Engineer: Which surface of SpoIIAA-like, from Novispirillaceae, does this 70-residue minibinder cover? The target chain may be one domain of a longer protein. These are the starting sequences.

Target: MTYTIDVSAFPLVWLPAQYQPLDEDQSQAFIAGLGALLDAGRRYVLIAENGPPPMSEAGSQAFSRWFRRERDRLRQVCAGMVMLIADPQARAVAEGQVAAMLRGGAWPYPMIVLGTRQDAEDWAAGQLALVQG

Starting binder: MKKSREKREEKLLAAMLAFYALFGAYRRLRKSGSPEDREAYRKARRTFLSKLRELEEADDDDDDDEEEEQ

Structure prediction before any mutation:
Amino acid sequence: MTYTIDVSAFPLVWLPAQYQPLDEDQSQAFIAGLGALLDAGRRYVLIAENGPPPMSEAGSQAFSRWFRRERDRLRQVCAGMVMLIADPQARAVAEGQVAAMLRGGAWPYPMIVLGTRQDAEDWAAGQLALVQG
Amino acid sequence: MKKSREKREEKLLAAMLAFYALFGAYRRLRKSGSPEDREAYRKARRTFLSKLRELEEADDDDDDDEEEEQ
């Protein structure tokens, strides 16, 4: 059993929609996939279909340990993340919460909530064109 | 006493992951309408609001403390 990030359109990296929380093995596979992106060292943008995958409690703890360890690499390699949410009501709620959480800084890459694949691709292209300082 | 930057980073990470869980629970509930998914949504909402409050408290503390080091 696994959860596979989709790198076939790299540097656009798609996180497939997942309704059920990732169990521990799926979370480990997700973390390993993100780690491989960092190891490759080429800038990329994550596009999360219907939002990023939720994780079990154990998965979240493992992700947190990994994220703390890799935060500086994420800042340098990950050019951003799109939450791709087609439903306007769900999108508006997510937009508000993400903006509020990011307002104080400290997250290693920009995040945005968008409604269409075209908007997501356009934003990602813009982020990949930026020189990271 | 912990560094304000480290405290803020930890609270932000916790809040973001709780938000991912809440949004996932919301989507499941909208699809199924089941009592199980409704309870999962309520639990995820309580957790997220708790983590968000902790993040907001850490941000307020940072306004009162010195800057973190790069």

Analyst: It covers a greasy groove with a charged rim. Target helix residues Phe63, Phe67, Ala94 and Met101 line the groove with strand residues Met81, Met83, Ile85 and Met111 and loop residue Trp107. Target Arg68, Arg71 and Arg75 make one edge basic, while loop residues Tyr19, Gln20 and Asn50 offer polar backbone. The binder's helix 1 does most of the work; helix 2 adds contacts near target Met101. Everything here about structure and binding is computed; nothing has been measured.

Engineer: The first step combines E10Q, R28K and F48Y. Binder Glu10 pairs with target Arg68, Arg28 hydrogen-bonds to the backbone of target Tyr19, and Phe48, on helix 2, touches target Gln97 and Met101. Do these mutations raise, lower or preserve predicted binding?

Analyst: They lower it, by a wide margin in the prediction. The new side chains have no reliable placement, so the contacts can't say which mutation matters. One possible factor is that Gln10 has no charge to offer Arg68. The baseline stays as it was.

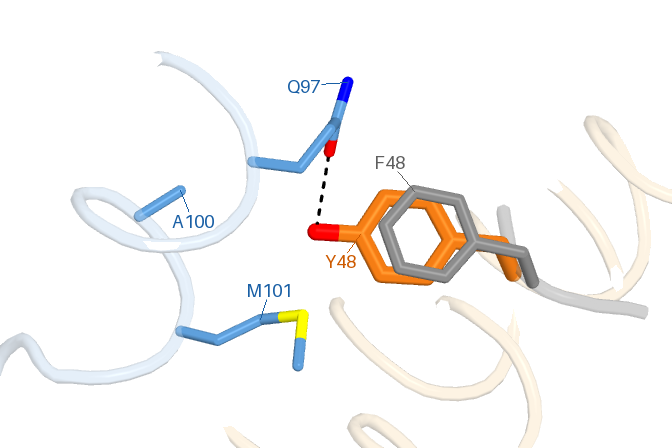
F48Y in close-up, with the old side chain gray, the new one orange, and target residues Gln97, Ala100 and Met101 blue. Only one of the repeated predictions is pictured each time, with dashes for its possible hydrogen bonds; the text goes by what most predictions agree on, which may be fewer bonds.

Engineer: Next, F19L, R27N and R28N, all on helix 1. Phe19 fills a pocket formed by target Met83, Ala94, Gln97 and Met101. Arg27 hydrogen-bonds to the backbone of target Gln18 and Asn50, and Arg28 to that of Tyr19. Good or bad for predicted binding?

Analyst: Bad, and strongly so by prediction. Leu19 keeps only Met83 and Met101. Asn27 loses Gln18, and Asn28 loses its contacts with Gln20 and Pro21. The shorter side chains probably cover less of the target. The baseline is unchanged.

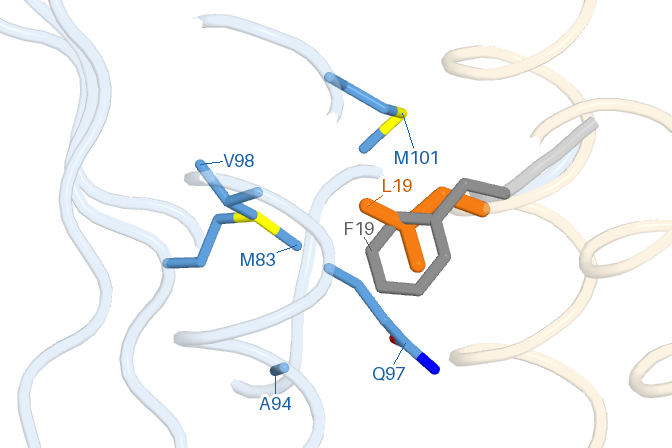
F19L beside target residues Met83, Ala94, Gln97, Val98 and Met101.

Engineer: Now L13F, M16L and F48L. Binder Leu13 sits on target Ser64, Phe67 and Trp107; Met16 on Met101, Trp107 and Met111; Phe48 on Gln97 and Met101. How well is this version expected to bind?

Analyst: Probably much less well than before. All three replacements are still greasy, so polarity isn't the issue; altered size and shape may be. With no dependable placement, that remains a guess. The baseline holds.

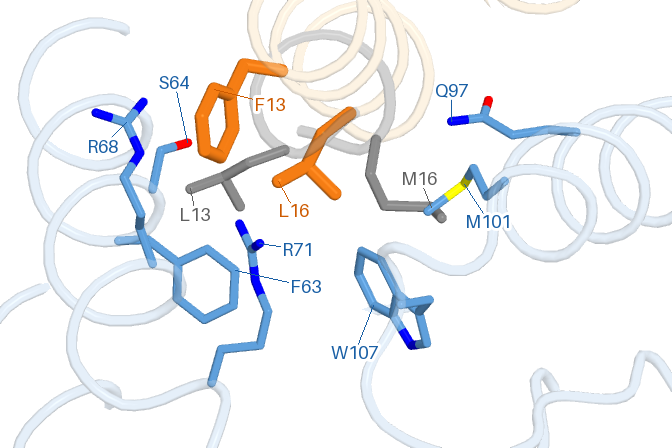
L13F and M16L among target residues Phe63, Ser64, Phe67, Arg68, Arg71, Gln97, Met101 and Trp107.

Engineer: The next step is A15D, F19Y and Y20W. Ala15 only grazes target Met101, Phe19 fills its pocket, and Tyr20 lies against target Pro52. Does predicted binding rise, fall or hold?

Analyst: It falls steeply, according to the prediction. No trustworthy contacts emerge for the new residues. Asp15 would put a charge beside greasy Met101, a plausible cost, but the three mutations can't be separated. The baseline stays.

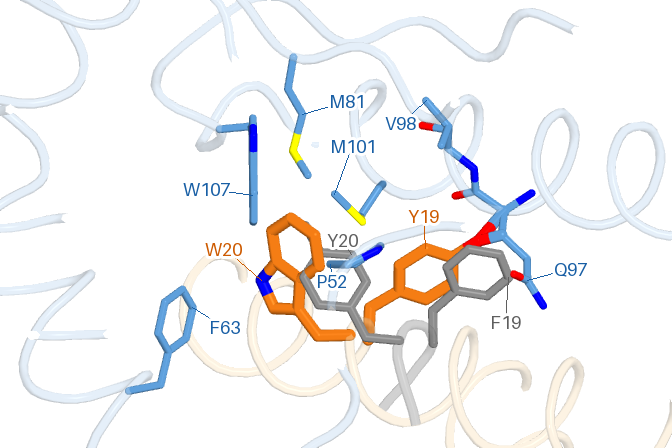
F19Y and Y20W near target residues Pro52, Phe63, Met81, Gln97, Val98, Met101 and Trp107.

Engineer: Then E9D, F19Y and F23W. Glu9 forms a salt bridge with target Arg71, Phe19 is in its pocket, and Phe23 meets target Gly51, Ile85 and Ala90. Good or bad, by prediction?

Analyst: Bad, with a large predicted loss. The modelled contacts are too uncertain to explain it. Trp23 is bulkier than Phe23 and Tyr19 adds a polar group, so either might fit poorly. The baseline is kept.

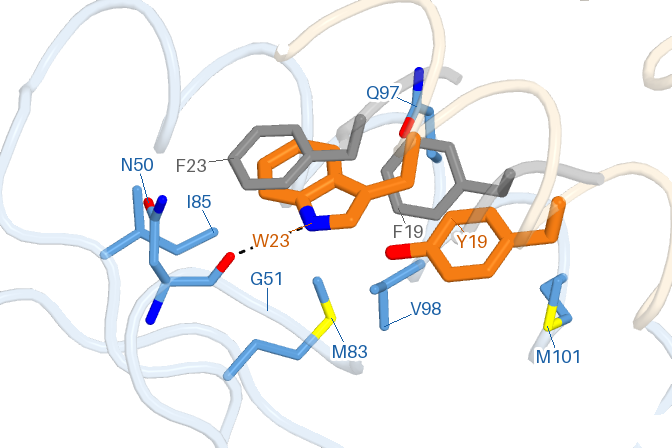
F23W and F19Y with target residues Asn50, Gly51, Met83, Ile85, Gln97, Val98 and Met101.

Engineer: This step makes L12E on helix 1, with L52M and L55N on helix 2. Leu12 covers target Met101, Ala106 and Trp107; Leu52 just reaches Gln97 and Met101; Leu55 rests on Met101. How well should it bind?

Analyst: Probably far less well than before. The new side chains can't be placed with confidence. Glu12 would bring charge to a greasy patch, which likely hurts, though its share of the loss is unknown. The baseline doesn't move.

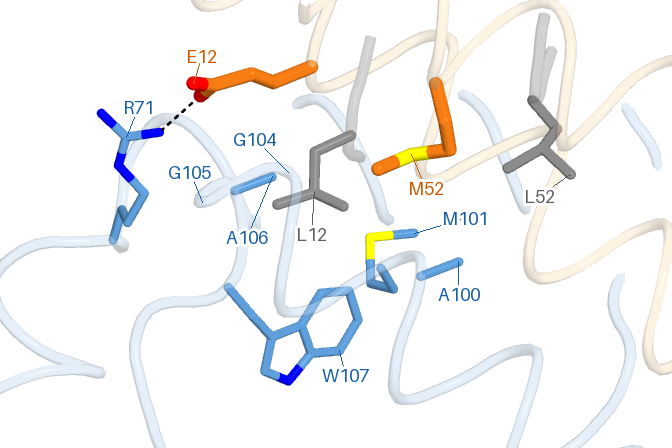
L12E and L52M around target residues Arg71, Ala100, Met101, Gly104, Gly105, Ala106 and Trp107.

Engineer: Now Y20F, R30H and L55Y. Tyr20 touches target Pro52, Arg30 forms a salt bridge with target Asp87, and Leu55 rests on Met101. Do they raise, lower or preserve predicted binding?

Analyst: They raise it, by prediction. Phe20 now reaches target Met81 and Met111 as well as Pro52, and Tyr55 hydrogen-bonds to the backbone of Met101. His30 has no steady contact, so the Asp87 pairing is lost. Greasy Phe20 probably suits the methionines, but credit can't be divided. All three mutations enter the baseline.

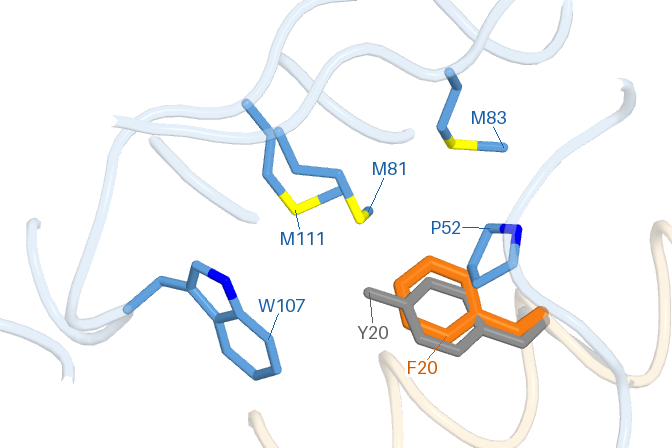
Y20F facing target residues Pro52, Met81, Met83, Trp107 and Met111.

Engineer: On that baseline, F19L, R27I and L52Y. Phe19 now also touches target Val98, Arg27 contacts Tyr19 and Asn50, and Leu52 sits on Met101. Good or bad for predicted binding?

Analyst: Bad, a plain predicted loss. Leu19 retains only Gln97 and Met101, while Ile27 and Tyr52 keep their partners. The smaller, non-aromatic Leu19 probably fills the pocket less well, though Ile27 also gives up a charge. The baseline remains the Phe20, His30, Tyr55 version.

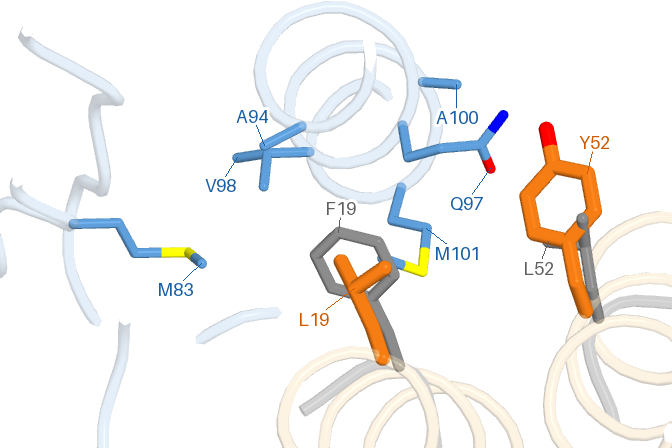
F19L and L52Y by target residues Met83, Ala94, Gln97, Val98, Ala100 and Met101.

Engineer: Next come E10D, F20W and H30R. Glu10 pairs with target Arg68, Phe20 covers Pro52, Met81 and Met111, and His30 touches nothing steadily. How well is it predicted to bind?

Analyst: Probably better than before. Asp10 stays against Arg68 but forms its salt bridge with Arg71. Trp20 covers Pro52, Phe63, Met81 and Trp107, and Arg30 recovers the Asp87 salt bridge. Trp20's larger aromatic surface may help, and so may the restored charge pair; the step doesn't separate them. All three join the baseline.

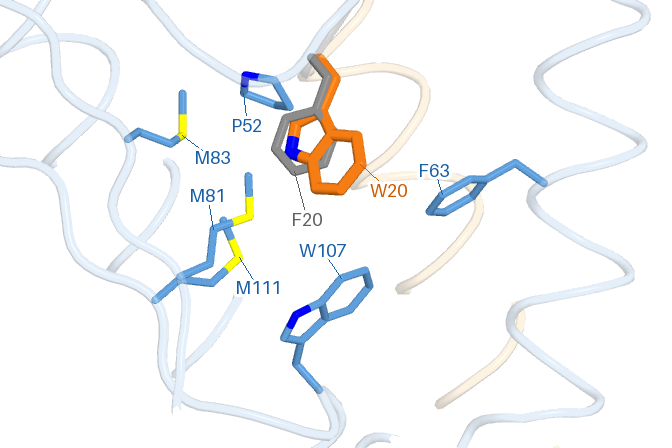
F20W against target residues Pro52, Phe63, Met81, Met83, Trp107 and Met111.

Engineer: Now A15L, L17F and F48M. Ala15 skims target Met101, Leu17 packs against Phe63 and Ser64, and Phe48 covers Gln97 and Met101. Does predicted binding rise, fall or hold?

Analyst: It falls, and the predicted drop is large. Greasiness is retained throughout, so crowding from the larger Leu15 and Phe17 is one possibility. No reliable contacts exist to test it. The baseline stands.

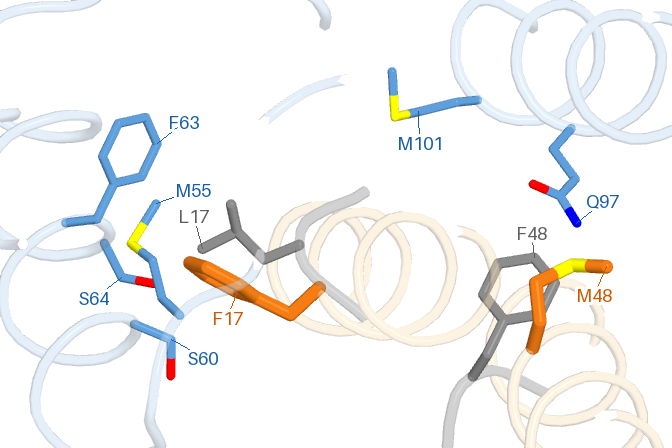
L17F and F48M near target residues Met55, Ser60, Phe63, Ser64, Gln97 and Met101.

Engineer: Then L13V, M16R and R27K. Leu13 covers target Ser64, Phe67 and Trp107; Met16 covers Met101, Trp107 and Met111; Arg27 hydrogen-bonds to the backbone of Gln18 and Asn50. Good or bad, by prediction?

Analyst: Bad, by a wide predicted margin. The replacements have no settled positions. Arg16 would set a charge among greasy target residues, a likely penalty, but the other two mutations may contribute. The baseline is untouched.

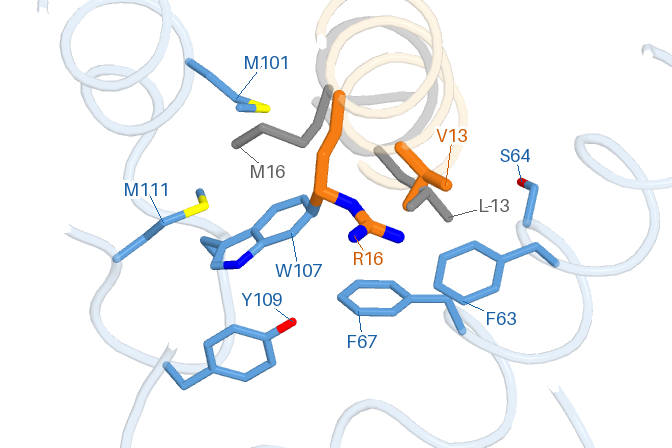
M16R and L13V with target residues Phe63, Ser64, Phe67, Met101, Trp107, Tyr109 and Met111.

Engineer: This step is D10W, L13D and R28Y. Asp10 pairs with target Arg71, Leu13 sits on its greasy patch, and Arg28 hydrogen-bonds to the backbone of Tyr19. How well should it bind?

Analyst: Probably much less well than before. The predicted binding pose shifts. Asp13 gains salt bridges to Arg68 and Arg71 but leaves Ser64, Phe67 and Trp107, while Tyr28 loses Gln20 and Pro21. The new charge pairs apparently don't repay the lost greasy contact. The baseline is retained.

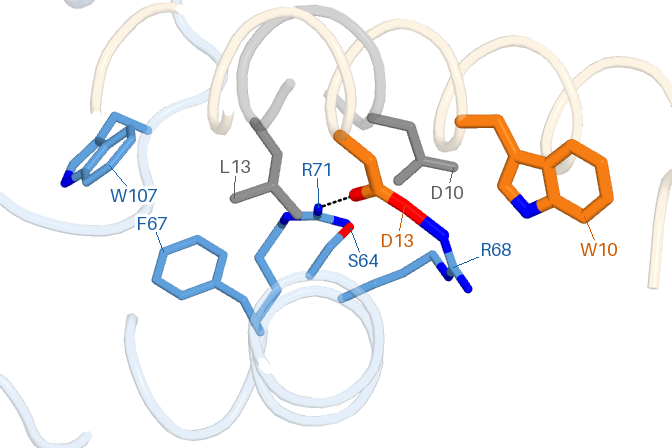
L13D and D10W beside target residues Ser64, Phe67, Arg68, Arg71 and Trp107.

Engineer: Next, D10L, L17G and F23I. Asp10 pairs with target Arg71, Leu17 contacts Phe63 and Ser64, and Phe23 contacts Ile85 and Ala90. Do these raise, lower or preserve predicted binding?

Analyst: They lower it drastically in the prediction. Contacts for the new residues are unresolved. Gly17 has no side chain to cover Phe63, and Leu10 has no charge for Arg71, so losses at several places are plausible. The baseline persists.

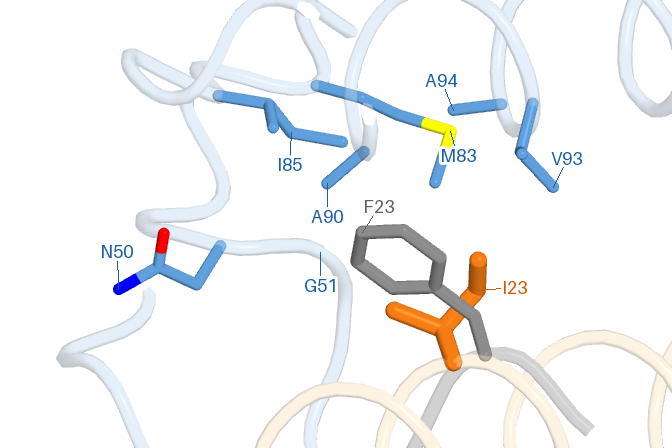
F23I among target residues Asn50, Gly51, Met83, Ile85, Ala90, Val93 and Ala94.

Engineer: Now E9A, S32T and D62E. Glu9 forms salt bridges with target Arg71 and Arg75 and also touches Ala106. Ser32, on helix 1, and Asp62, in a loop, have no steady target contact. Good or bad for predicted binding?

Analyst: Neither; it is predicted to bind about as well. Ala9 still touches Arg71 but loses both salt bridges, while Arg27 gains a hydrogen bond to Asn50. Asp10 may supply enough negative charge at this edge. With no gain, the baseline keeps Glu9, Ser32 and Asp62.

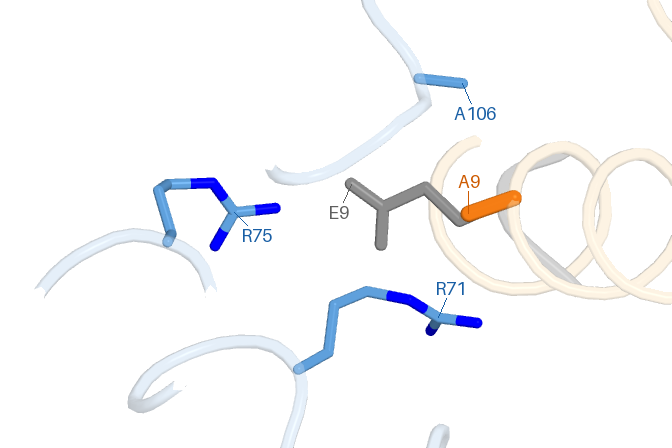
E9A near target residues Arg71, Arg75 and Ala106.

Engineer: Then A15V, F19V and D64Y. Ala15 brushes target Met101; Phe19 covers Ala94, Gln97, Val98 and Met101; Asp64, in a loop, touches nothing steadily. How well is it expected to bind?

Analyst: Probably far less well than before. Val19 is much smaller than Phe19 and likely leaves the pocket underfilled, but the new contacts are unreliable and the other mutations may matter. The baseline carries on.

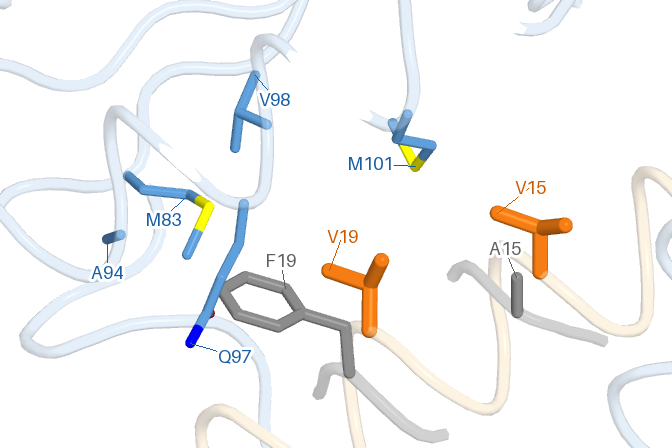
F19V and A15V with target residues Met83, Ala94, Gln97, Val98 and Met101.

Engineer: Next, L12Y, Y26R and R28E. Leu12 covers target Met101, Ala106 and Trp107, Tyr26 rests on Ala90, and Arg28 hydrogen-bonds to the backbone of Tyr19. Does predicted binding rise, fall or hold?

Analyst: It falls heavily, by prediction. Tyr12 keeps its contacts and adds hydrogen bonds to the backbone of Met101 and Trp107; Arg26 gains Ala94 and Gln97. Glu28, though, only grazes Tyr19, and binder Arg8 loses its hydrogen bond to the backbone of Gly104. Reversing the charge at 28 probably costs that loop contact. The baseline stays put.

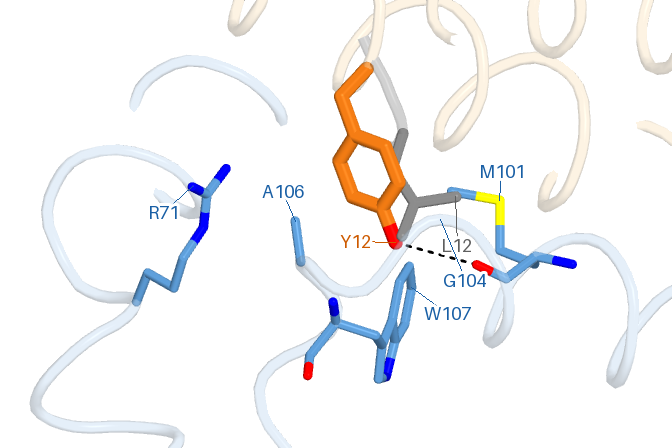
L12Y around target residues Arg71, Met101, Gly104, Ala106 and Trp107.

Engineer: And K31E, D37A and F48N? Lys31 lies against target Tyr19, Asp37 on helix 2 has no steady contact, and Phe48 covers Gln97 and Met101. Good or bad, by prediction?

Analyst: Bad, a plain predicted loss. Glu31 still touches Tyr19, but Asn48 just skims Gln97, and binder Leu52 loses Met101. Small, polar Asn48 is probably a poor substitute for Phe48 here. The baseline is not replaced.

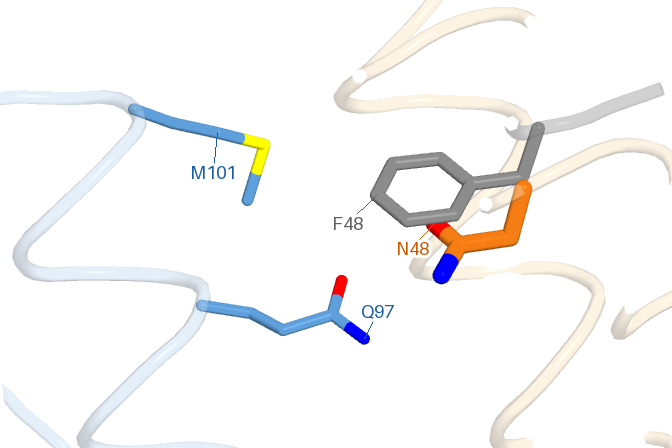
F48N facing target residues Gln97 and Met101.

Engineer: So which design is best overall, and how does it differ from the start?

Analyst: The baseline set by E10D, F20W and H30R is the best. Relative to the start it carries E10D, Y20W and L55Y, with Arg30 restored, and it is predicted to bind better than the start.

Final binder: MKKSREKREDKLLAAMLAFWALFGAYRRLRKSGSPEDREAYRKARRTFLSKLREYEEADDDDDDDEEEEQ

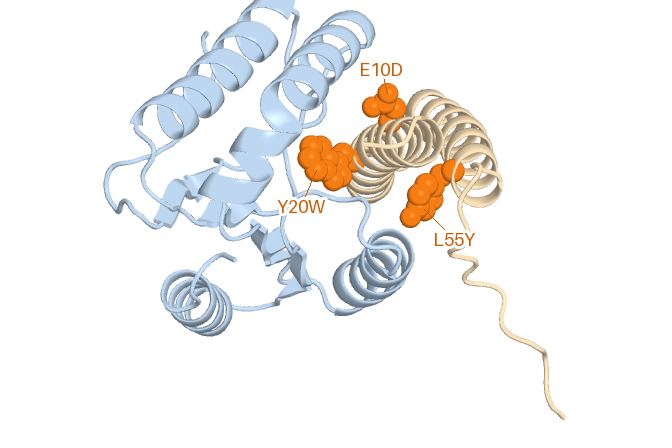
The whole final complex, with the target pale blue, the binder pale orange, and side chains that differ from the start as orange spheres.

Engineer: What does this target want from a binder?

Analyst: The predictions favor a greasy helix face flanked by charge. Leu12, Leu13, Met16 and Leu17 cover the groove, and every step that alters any of them loses. Phe19 and Phe23 look best left as phenylalanine, as does Phe48 on helix 2. Position 20 favors a broad aromatic: Phe20 and then Trp20 arrive in improving steps, though Trp20 also appears in a losing one.

At the basic edge, position 10 favors an acid, while Glu9 seems more dispensable, since E9A costs little. Arg27 and Arg28 suit the polar loop backbone, and Arg30 suits Asp87. Tyr55 is a promising partner for the backbone of Met101.

Avoid charge in the groove, shrinking Phe19, and an acid at position 28. Hold these lessons loosely: every step combines three mutations, so no single effect is isolated.